Designing a nanobody against a Sporocytophaga kinase, one candidate at a time

The target is a kinase from the bacterium Sporocytophaga, and the sequence shown may be one domain of it. The binder is a nanobody of 121 residues. Every structure and every verdict on binding below comes from computation; nothing here has been measured in a laboratory.

Target sequence: MVIIVSGLPGSGKSFFAEKLSKLIKAKYLSSDIIRKELISNPTYSKEEKEAVYEEMKIRLNSLLSEKTDVILDATFFKDELRKSFCKECAQHKTNCKIIIISASEEDIKHRVSSQRAFSDADYSVYLKMKEQFELPETEFLELDSSKTDINLMLFKAVEYIK

Starting nanobody: QVQLVESGGGLVQAGGSLRLSCAASGFTSSVAFMHWYRQAPGKEREWVAAIAVSSGNTHYADSVKGRFTISRDNAKNTVYLQMNSLKPEDTAVYYCNVEEHFPNGREINYWGQGTQVTVSA

Computed backbone of the complex, before any changes:
Amino acid sequence: MVIIVSGLPGSGKSFFAEKLSKLIKAKYLSSDIIRKELISNPTYSKEEKEAVYEEMKIRLNSLLSEKTDVILDATFFKDELRKSFCKECAQHKTNCKIIIISASEEDIKHRVSSQRAFSDADYSVYLKMKEQFELPETEFLELDSSKTDINLMLFKAVEYIK
Amino acid sequence: QVQLVESGGGLVQAGGSLRLSCAASGFTSSVAFMHWYRQAPGKEREWVAAIAVSSGNTHYADSVKGRFTISRDNAKNTVYLQMNSLKPEDTAVYYCNVEEHFPNGREINYWGQGTQVTVSA
Repeated sequence: MVIIVSGLPGSGKSFFAEKLSKLIKAKYLSSDIIRKELISNPTYSKEEKEAVYEEMKIRLNSLLSEKTDVILDATFFKDELRKSFCKECAQHKTNCKIIIISASEEDIKHRVSSQRAFSDADYSVYLKMKEQFELPETEFLELDSSKTDINLMLFKAVEYIK
Repeated sequence: QVQLVESGGGLVQAGGSLRLSCAASGFTSSVAFMHWYRQAPGKEREWVAAIAVSSGNTHYADSVKGRFTISRDNAKNTVYLQMNSLKPEDTAVYYCNVEEHFPNGREINYWGQGTQVTVSA
């Protein structure tokens, strides 16, 4: 099974994705980690983002051959991109599930302004990305990190992926 | 029309027990989760317990684990909260919450009116 964990910077997406991966013993693939491994001086250009997602897709295909459960952690803000990853899963007869992590605008503003090590996004970048974020046309689970503690979020996620 | 009707609140001495009920009806799609929340005076509403409708699996806030039990009557679409070993800090308005999930990933949360639980020292 492959689980796409999607969300904007400051949503708490990566904290959730890491906890879920440990809980269900899935392999964890993060676009931020892959970027740091591939690129010495990140520019976050369109071409760089595409390269990071292509590397993520290559690693996913290797894990799909091993029949390993996988969590994909990235913004995934375009539905076409999520669909392309789910298409890879379908080719290996593997289920693909989508979880979207959201938060209140107030919480995101606070979290993005205070974060330094994990995300380069600031609040103005967040607003631009929010305008571009596309909801899936297919089934998904949305979890609001401003309204829901991490343990309840994990409980709902485990029930969803069953 | 979706209706949530809570009952079972009241005044109880510390160490006592109460059982809350929430009768739920009127849904047009799948009920995925049923919850209990509570709100003490001057505090934000906090989650207490959840039950997954399809599996019957339950989950609890750390503050109530081992003392409270959420359960559900499948035939009546009623959720219960059995509260044992009650403490003064459990004093709050208790709210039933039902999560209805739709095929497109949309979810709607419905709230009851709340029922007062008061635990005296």

The site lies near the end of the target chain. One side of it is helical, with N151, L152, F155, K156, E159 and Y160. The other is a loop running through L135, E137, T138, E139 and F140 into a short strand with L141 and E142. The site is therefore a mix of greasy patches and charge: acidic residues at E137, E139, E142 and E159, and a basic one at K156.

In the starting model, the binder meets the helix mostly through its first two CDRs. F33 lies against the target's F155, K156 and E159, while H35 and the framework residue W47 rest on L152. In CDR2, A50 touches F155, A52 touches E159, S55 and N57 hydrogen-bond to E159, and H59 reaches N151 and F155. From CDR3, E99 and E107 form salt bridges with K156.

Each candidate below changes one or two binder residues in the baseline, meaning the best design so far. An edit is carried forward only if the candidate becomes the new baseline.

Candidate 1: S55D and E99K, made in the starting design. Binding to the target after this pair of edits is predicted to be much reduced, so the baseline stands. In the baseline, S55 (CDR2) hydrogen-bonds to the target's E159, and E99 (CDR3) forms a salt bridge with K156. The model of the variant is too uncertain to show what replaces those contacts. Charge offers a likely reason: S55D sets an acid near an acid, and E99K sets a base near a base. The two edits came together, so their shares can't be separated.

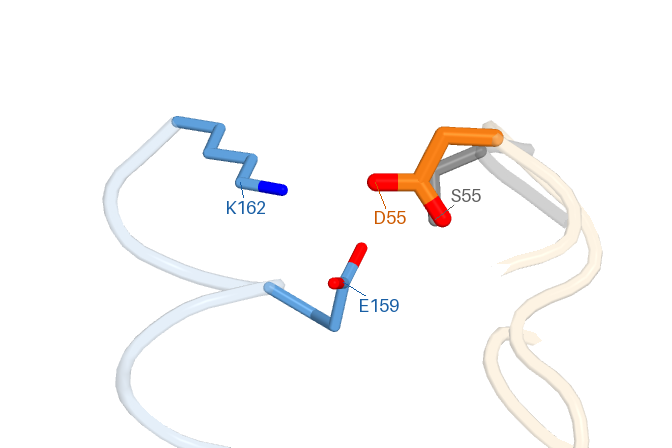
S55D, with the variant laid onto the earlier design's pose: old side chain gray, new one orange, and the target's E159 and K162 blue. Only one of the repeated predictions is pictured each time, with dashes for its possible hydrogen bonds; the text goes by what most predictions agree on, which may be fewer bonds.

Candidate 2: A52H and S55Y, both in CDR2. Looking at this pair, the predicted binding verdict is strongly unfavorable, and the baseline is kept. A52 is a small residue resting against the target's E159, and S55 hydrogen-bonds to that same glutamate. Both edits put a much larger ring where a small side chain had been, and the prediction gives no dependable placement for either. Crowding is a plausible cause, though the model can't confirm it or say which ring matters more.

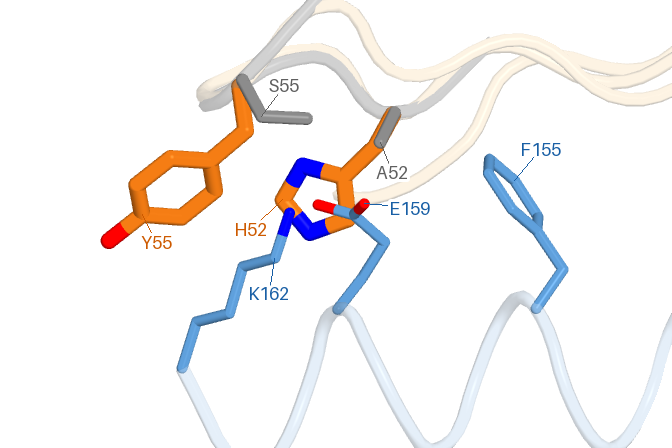
S55Y and A52H, with the variant laid onto the earlier design's pose, near the target's F155, E159 and K162.

Candidate 3: F102R and N104R, both in CDR3. The paired mutation boosts predicted affinity for the target, and this candidate becomes the new baseline. Before the edits, F102 has no steady partner on the target and N104 only grazes T138 and F140. Afterwards, the side chain of R104 hydrogen-bonds to the backbone of the target's E137 and lies against that residue, while R102 makes only slight contact with F140. Nearby, H101 gains a hydrogen bond to E139, and the backbone of P103 pairs with the backbone of F140. Two positive charges beside a loop containing E137 and E139 probably help, but the edits were not tested separately here.

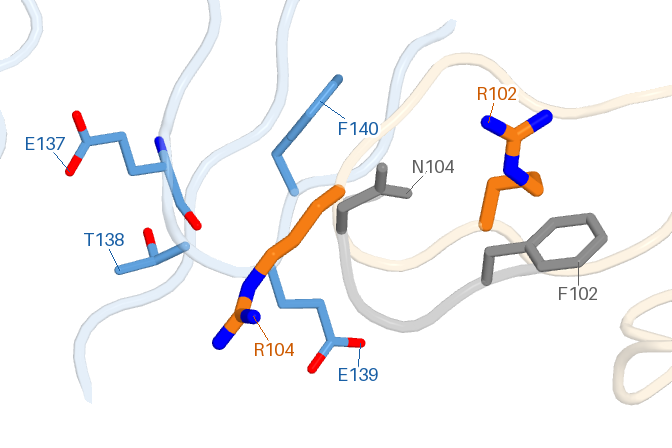
F102R and N104R beside the target's E137, T138, E139 and F140.

Candidate 4: F33W, in CDR1. Note on this edit: predicted binding goes down, and F33 stays in the baseline. Tryptophan lies against the same three target residues as phenylalanine did, F155, K156 and E159, so the direct contacts look preserved. The changes are elsewhere: W47 gains contact with D149, while H59 loses its contact with N151 and H101 its hydrogen bond to E139. The larger ring may shift the binder slightly on the site, at a cost to its other contacts.

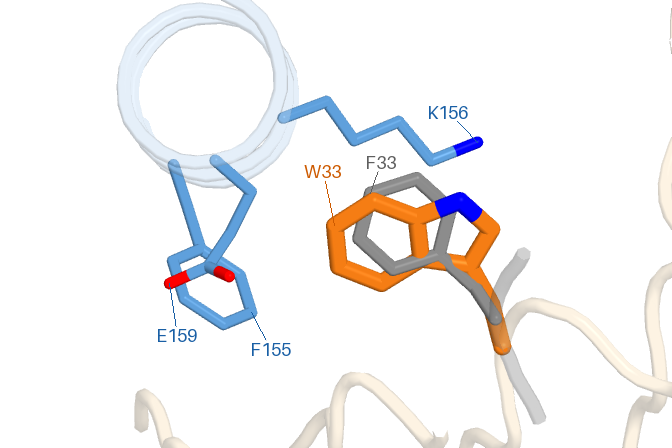
F33W against the target's F155, K156 and E159.

Candidate 5: P103A and G105A, in CDR3. Binding to the target after these edits is predicted to be about the same, so they are not carried forward. P103 had been resting on the target's E139, and alanine gives up that contact. The hydrogen bond between the backbone of residue 103 and that of F140 survives, as expected for a bond that doesn't use the side chain. Residue 105 grazes F140 before and after. R106 also picks up contact with L135, while E107 ends up close to E142, a pairing of like charges.

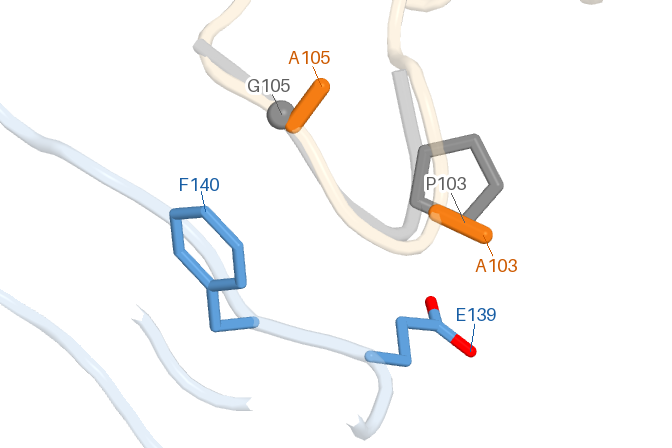
P103A and G105A near the target's E139 and F140.

Candidate 6: A52H again, now with R104Y. Looking at this pair, the predicted verdict is unfavorable, and the baseline stays put. H52 does find a hydrogen bond to the target's E159 and keeps contact with it, so this part of the interface looks richer on paper. In CDR3, Y104 lies against E137 and T138 but loses the hydrogen bond that R104 made to the backbone of E137. That loss could contribute, but the pair leaves open which edit does the harm.

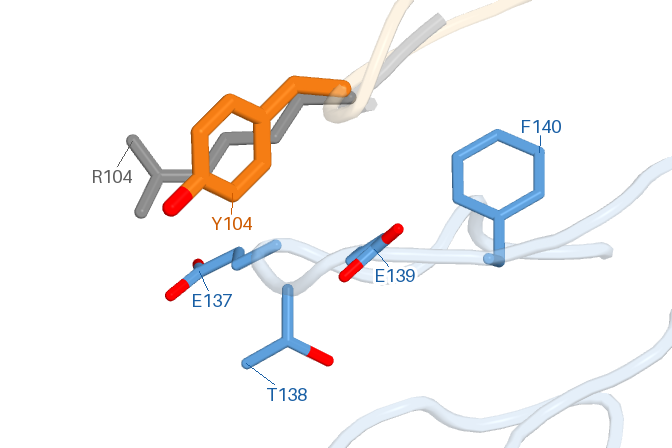
R104Y near the target's E137, T138, E139 and F140.

Candidate 7: S55P, in CDR2, on its own. The mutation compromises predicted affinity for the target, and S55 is retained. Serine hydrogen-bonds to the target's E159; proline, whose side chain has no polar group, merely grazes it. Here a single edit removes a single listed contact, so the lost hydrogen bond is the likeliest reason for the drop.

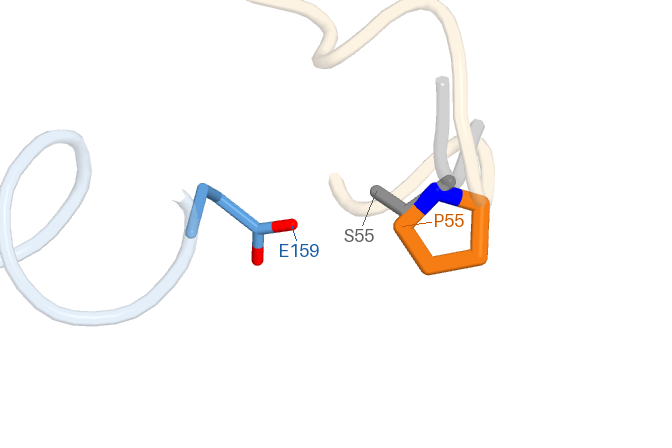
S55P beside the target's E159.

Candidate 8: H35D and A50G. Note on this pair: predicted binding goes down sharply, and neither edit is kept. H35 (CDR1) rests on the target's L152, and A50 (CDR2) on F155. On paper, an aspartate near K156 might seem attractive, but the prediction gives no trustworthy placement for it. One possible reason is that a charged group suits the greasy surface of L152 poorly. Removing the small side chain at position 50 may add to the loss, and the two effects can't be told apart.

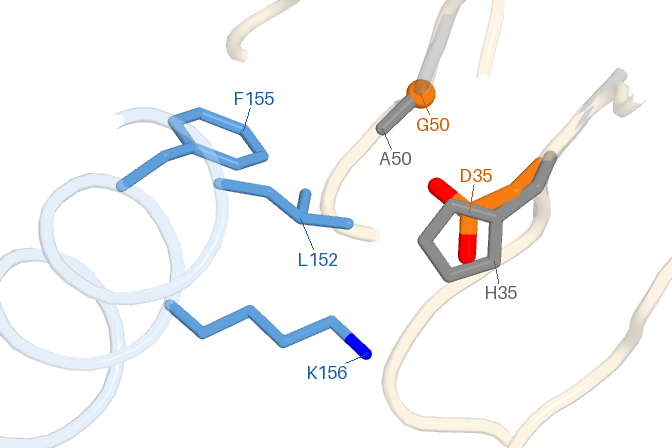
H35D and A50G near the target's L152, F155 and K156.

Candidate 9: R104G, in CDR3. Binding to the target after this edit is predicted to be roughly unchanged, so R104 remains. This is surprising, since the arginine's hydrogen bond to the backbone of the target's E137 disappears, along with the hydrogen bonds that H101 and the backbone of P103 made to E139 and F140. Glycine only brushes the loop from P136 to F140. In partial exchange, R106 now lies against L135 and F140. The shift toward R106 may offset the losses, and it suggests that the contacts of R104 are not indispensable.

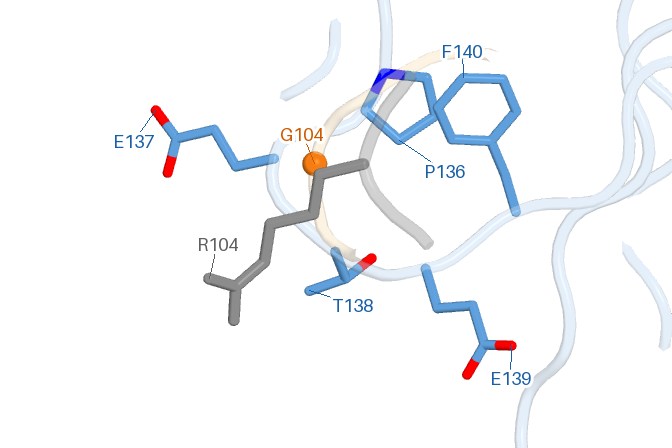
R104G near the target's P136, E137, T138, E139 and F140.

Candidate 10: T58V, in CDR2. Looking at this edit, the predicted verdict is neutral, and the baseline keeps its threonine. Both side chains make only slight contact with the target's F155. The two are similar in size, and the threonine's hydroxyl has no listed partner on the target, so little is lost or gained by the swap.

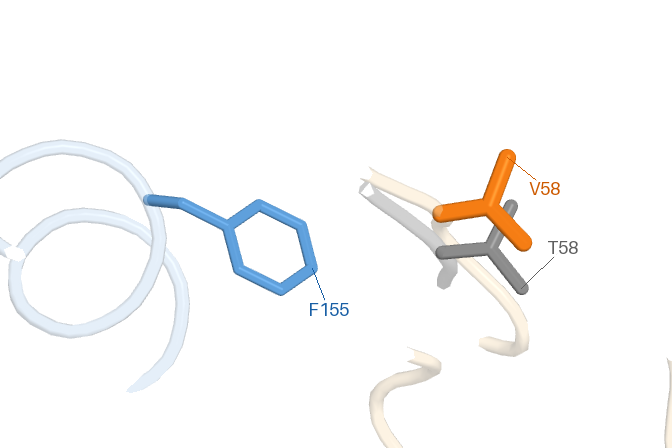
T58V beside the target's F155.

Candidate 11: H35Q, in CDR1. The mutation boosts predicted affinity for the target, and Q35 enters the new baseline. Histidine had rested on the target's L152; glutamine instead hydrogen-bonds to K156. Other contacts move too: H101 reaches Y160, R106 reaches L135, and the backbone of P103 now pairs with that of E139 rather than F140. A neutral, polar side chain that can engage the lysine is a reasonable explanation, helped perhaps by the rearrangement in CDR3.

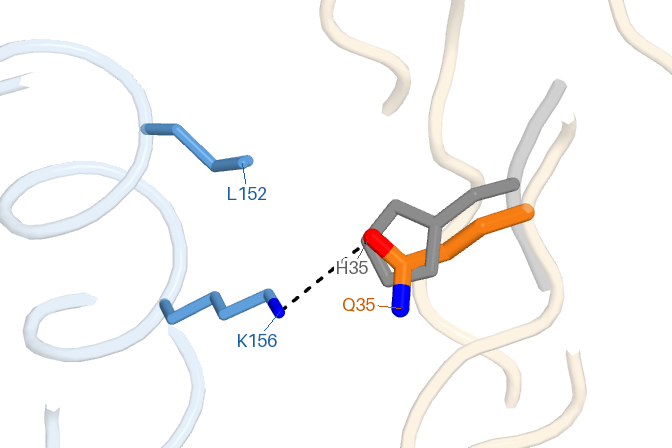
H35Q near the target's L152 and K156.

Candidate 12: N57L and T58D, neighbors in CDR2. Note on this pair: predicted binding goes down, and the baseline is unchanged. N57 both touches the target's F155 and hydrogen-bonds to E159; leucine keeps the first contact and, being nonpolar, loses the second. D58 makes the same slight contact with F155 as threonine did. The hydrogen bond from Q35 to K156 also vanishes. The loss at position 57 is the clearest change, but T58D can't be ruled out as a contributor.

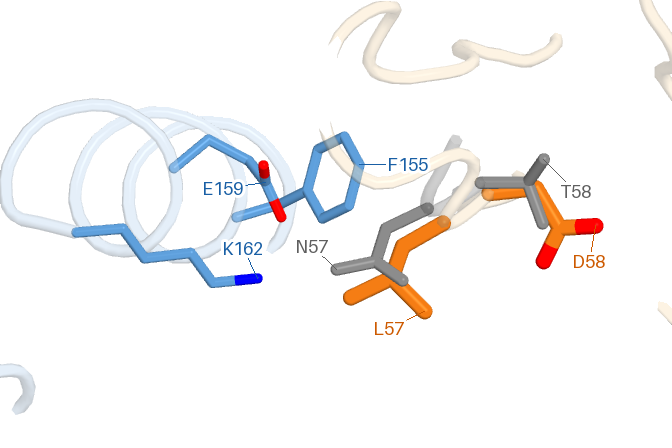
N57L and T58D near the target's F155, E159 and K162.

Candidate 13: F33Y, in CDR1, and G105N, in CDR3. The paired mutation compromises predicted affinity for the target, and neither edit goes forward. Y33 covers the same target residues as F33 did, F155, K156 and E159. N105 loses the light touch that G105 had on F140. Three contacts vanish at unedited positions: Q35 with K156, H59 with L152, and H101 with E139. The direct contacts at position 33 don't explain the result, and the pairing leaves the source open.

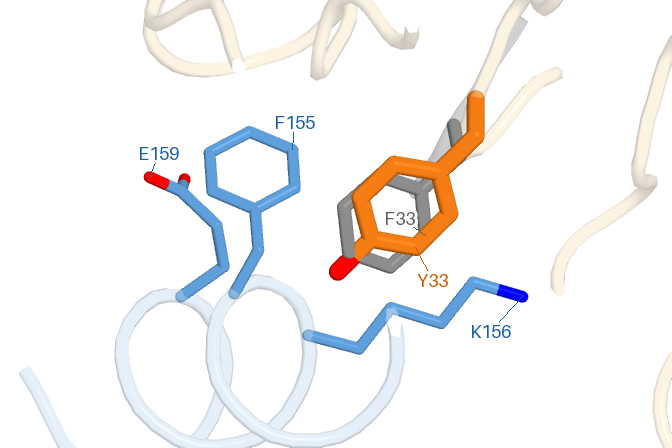
F33Y against the target's F155, K156 and E159.

Candidate 14: P103R and R104K, in CDR3. Binding to the target after these edits is predicted to be improved, and both join the new baseline. The backbone of residue 103 keeps its hydrogen bond to the backbone of the target's E139. K104 only grazes E137, without the hydrogen bond R104 had made to that residue's backbone, and E107 now sits close to the like-charged E142. The listed contacts therefore don't account for the gain. An added positive charge near an acidic stretch is a plausible reason, but the edits arrived together.

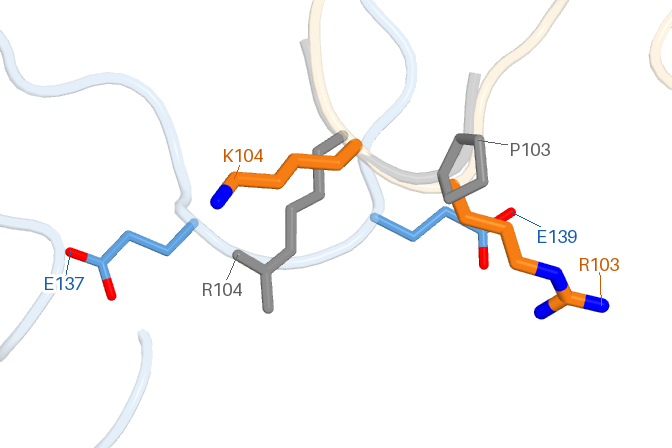
P103R and R104K near the target's E137 and E139.

Candidate 15: T58V, in CDR2, and R102F, in CDR3. Looking at this pair, the predicted verdict is strongly unfavorable, and the baseline holds. F102 gains contact with the target's F140 and a backbone hydrogen bond to it. Against that, the backbone of R103 loses its bond to E139, and E107 loses both its contact with L141 and its hydrogen bond to the backbone of E142. T58V alone was neutral in an earlier baseline, so suspicion falls on R102F. A greasy ring drawn to F140 may pull CDR3 out of its better arrangement.

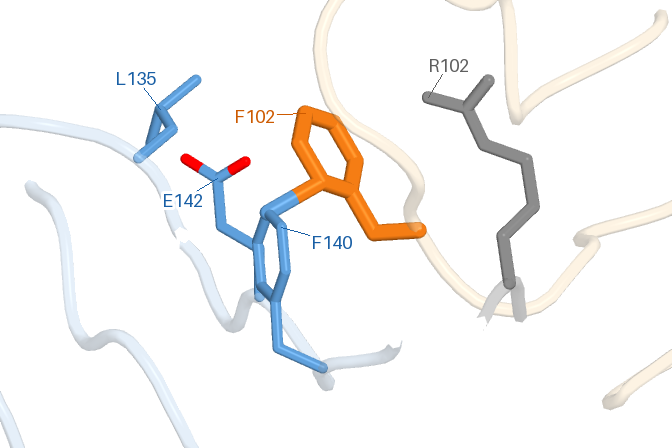
R102F, with the old binder laid onto the new pose, near the target's L135, F140 and E142.

Candidate 16: G105K, in CDR3. Note on this edit: predicted binding goes down, and G105 stays. Lysine touches the target's F140 as lightly as glycine did. K104 even gains contact with E137 and T138, and E107 is no longer crowded against E142. The contacts don't explain the drop. One more positive charge is evidently not a benefit at every position facing this loop.

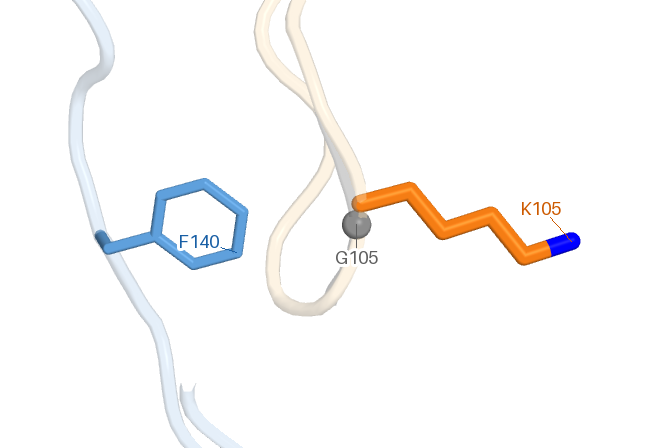
G105K beside the target's F140.

The best design is therefore the one from candidate 14, which carries H35Q, F102R, P103R and N104K relative to the start. It is predicted to bind far better than the starting nanobody, and its modelled interface is confident.

Final nanobody: QVQLVESGGGLVQAGGSLRLSCAASGFTSSVAFMQWYRQAPGKEREWVAAIAVSSGNTHYADSVKGRFTISRDNAKNTVYLQMNSLKPEDTAVYYCNVEEHRRKGREINYWGQGTQVTVSA

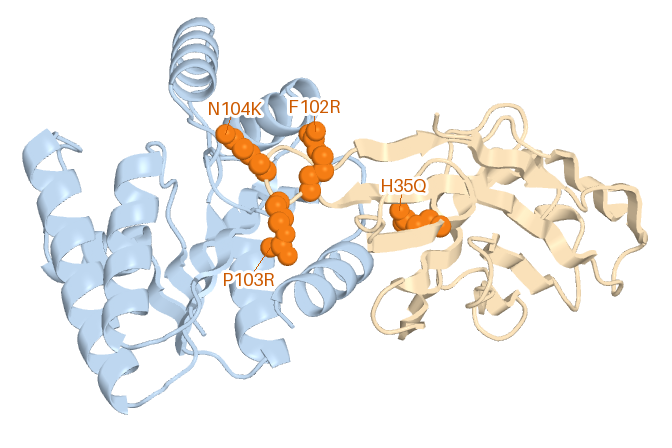
The whole final complex, with the target pale blue, the binder pale orange, and the side chains that differ from the start shown as orange spheres.

What does this target want from a binder? On the helix, the predictions favor a phenylalanine at 33 against F155, K156 and E159: tryptophan did worse alone, and tyrosine did worse in a pair. At 35 they favor neutral, polar glutamine, which can reach K156. Around E159, S55 and N57 supply hydrogen bonds. Proline at 55 was worse by itself, and leucine at 57 was worse in a pair. Position 52 seems to prefer a small residue, since histidine appeared in two losing pairs, though never alone. E99 offers K156 an opposite charge, and reversing it was part of a large loss.

Along the acidic loop, the predictions favor basic side chains at 102, 103 and 104, with doubt about each one's share. Position 104 is forgiving, as glycine there cost little, while a return to phenylalanine at 102 looks costly. G105 is best left alone: lysine was predicted to hurt, and alanine brought no gain in its pair. In the final model, R106 also forms a salt bridge with E142, and W47, H59 and H101 add contacts, but none of these four was varied. The things to avoid, as far as the predictions go, are an acid at 55 beside E159, bulk in the tight parts of CDR2, and the assumption that a longer list of contacts or more positive charge will always improve the predicted binding.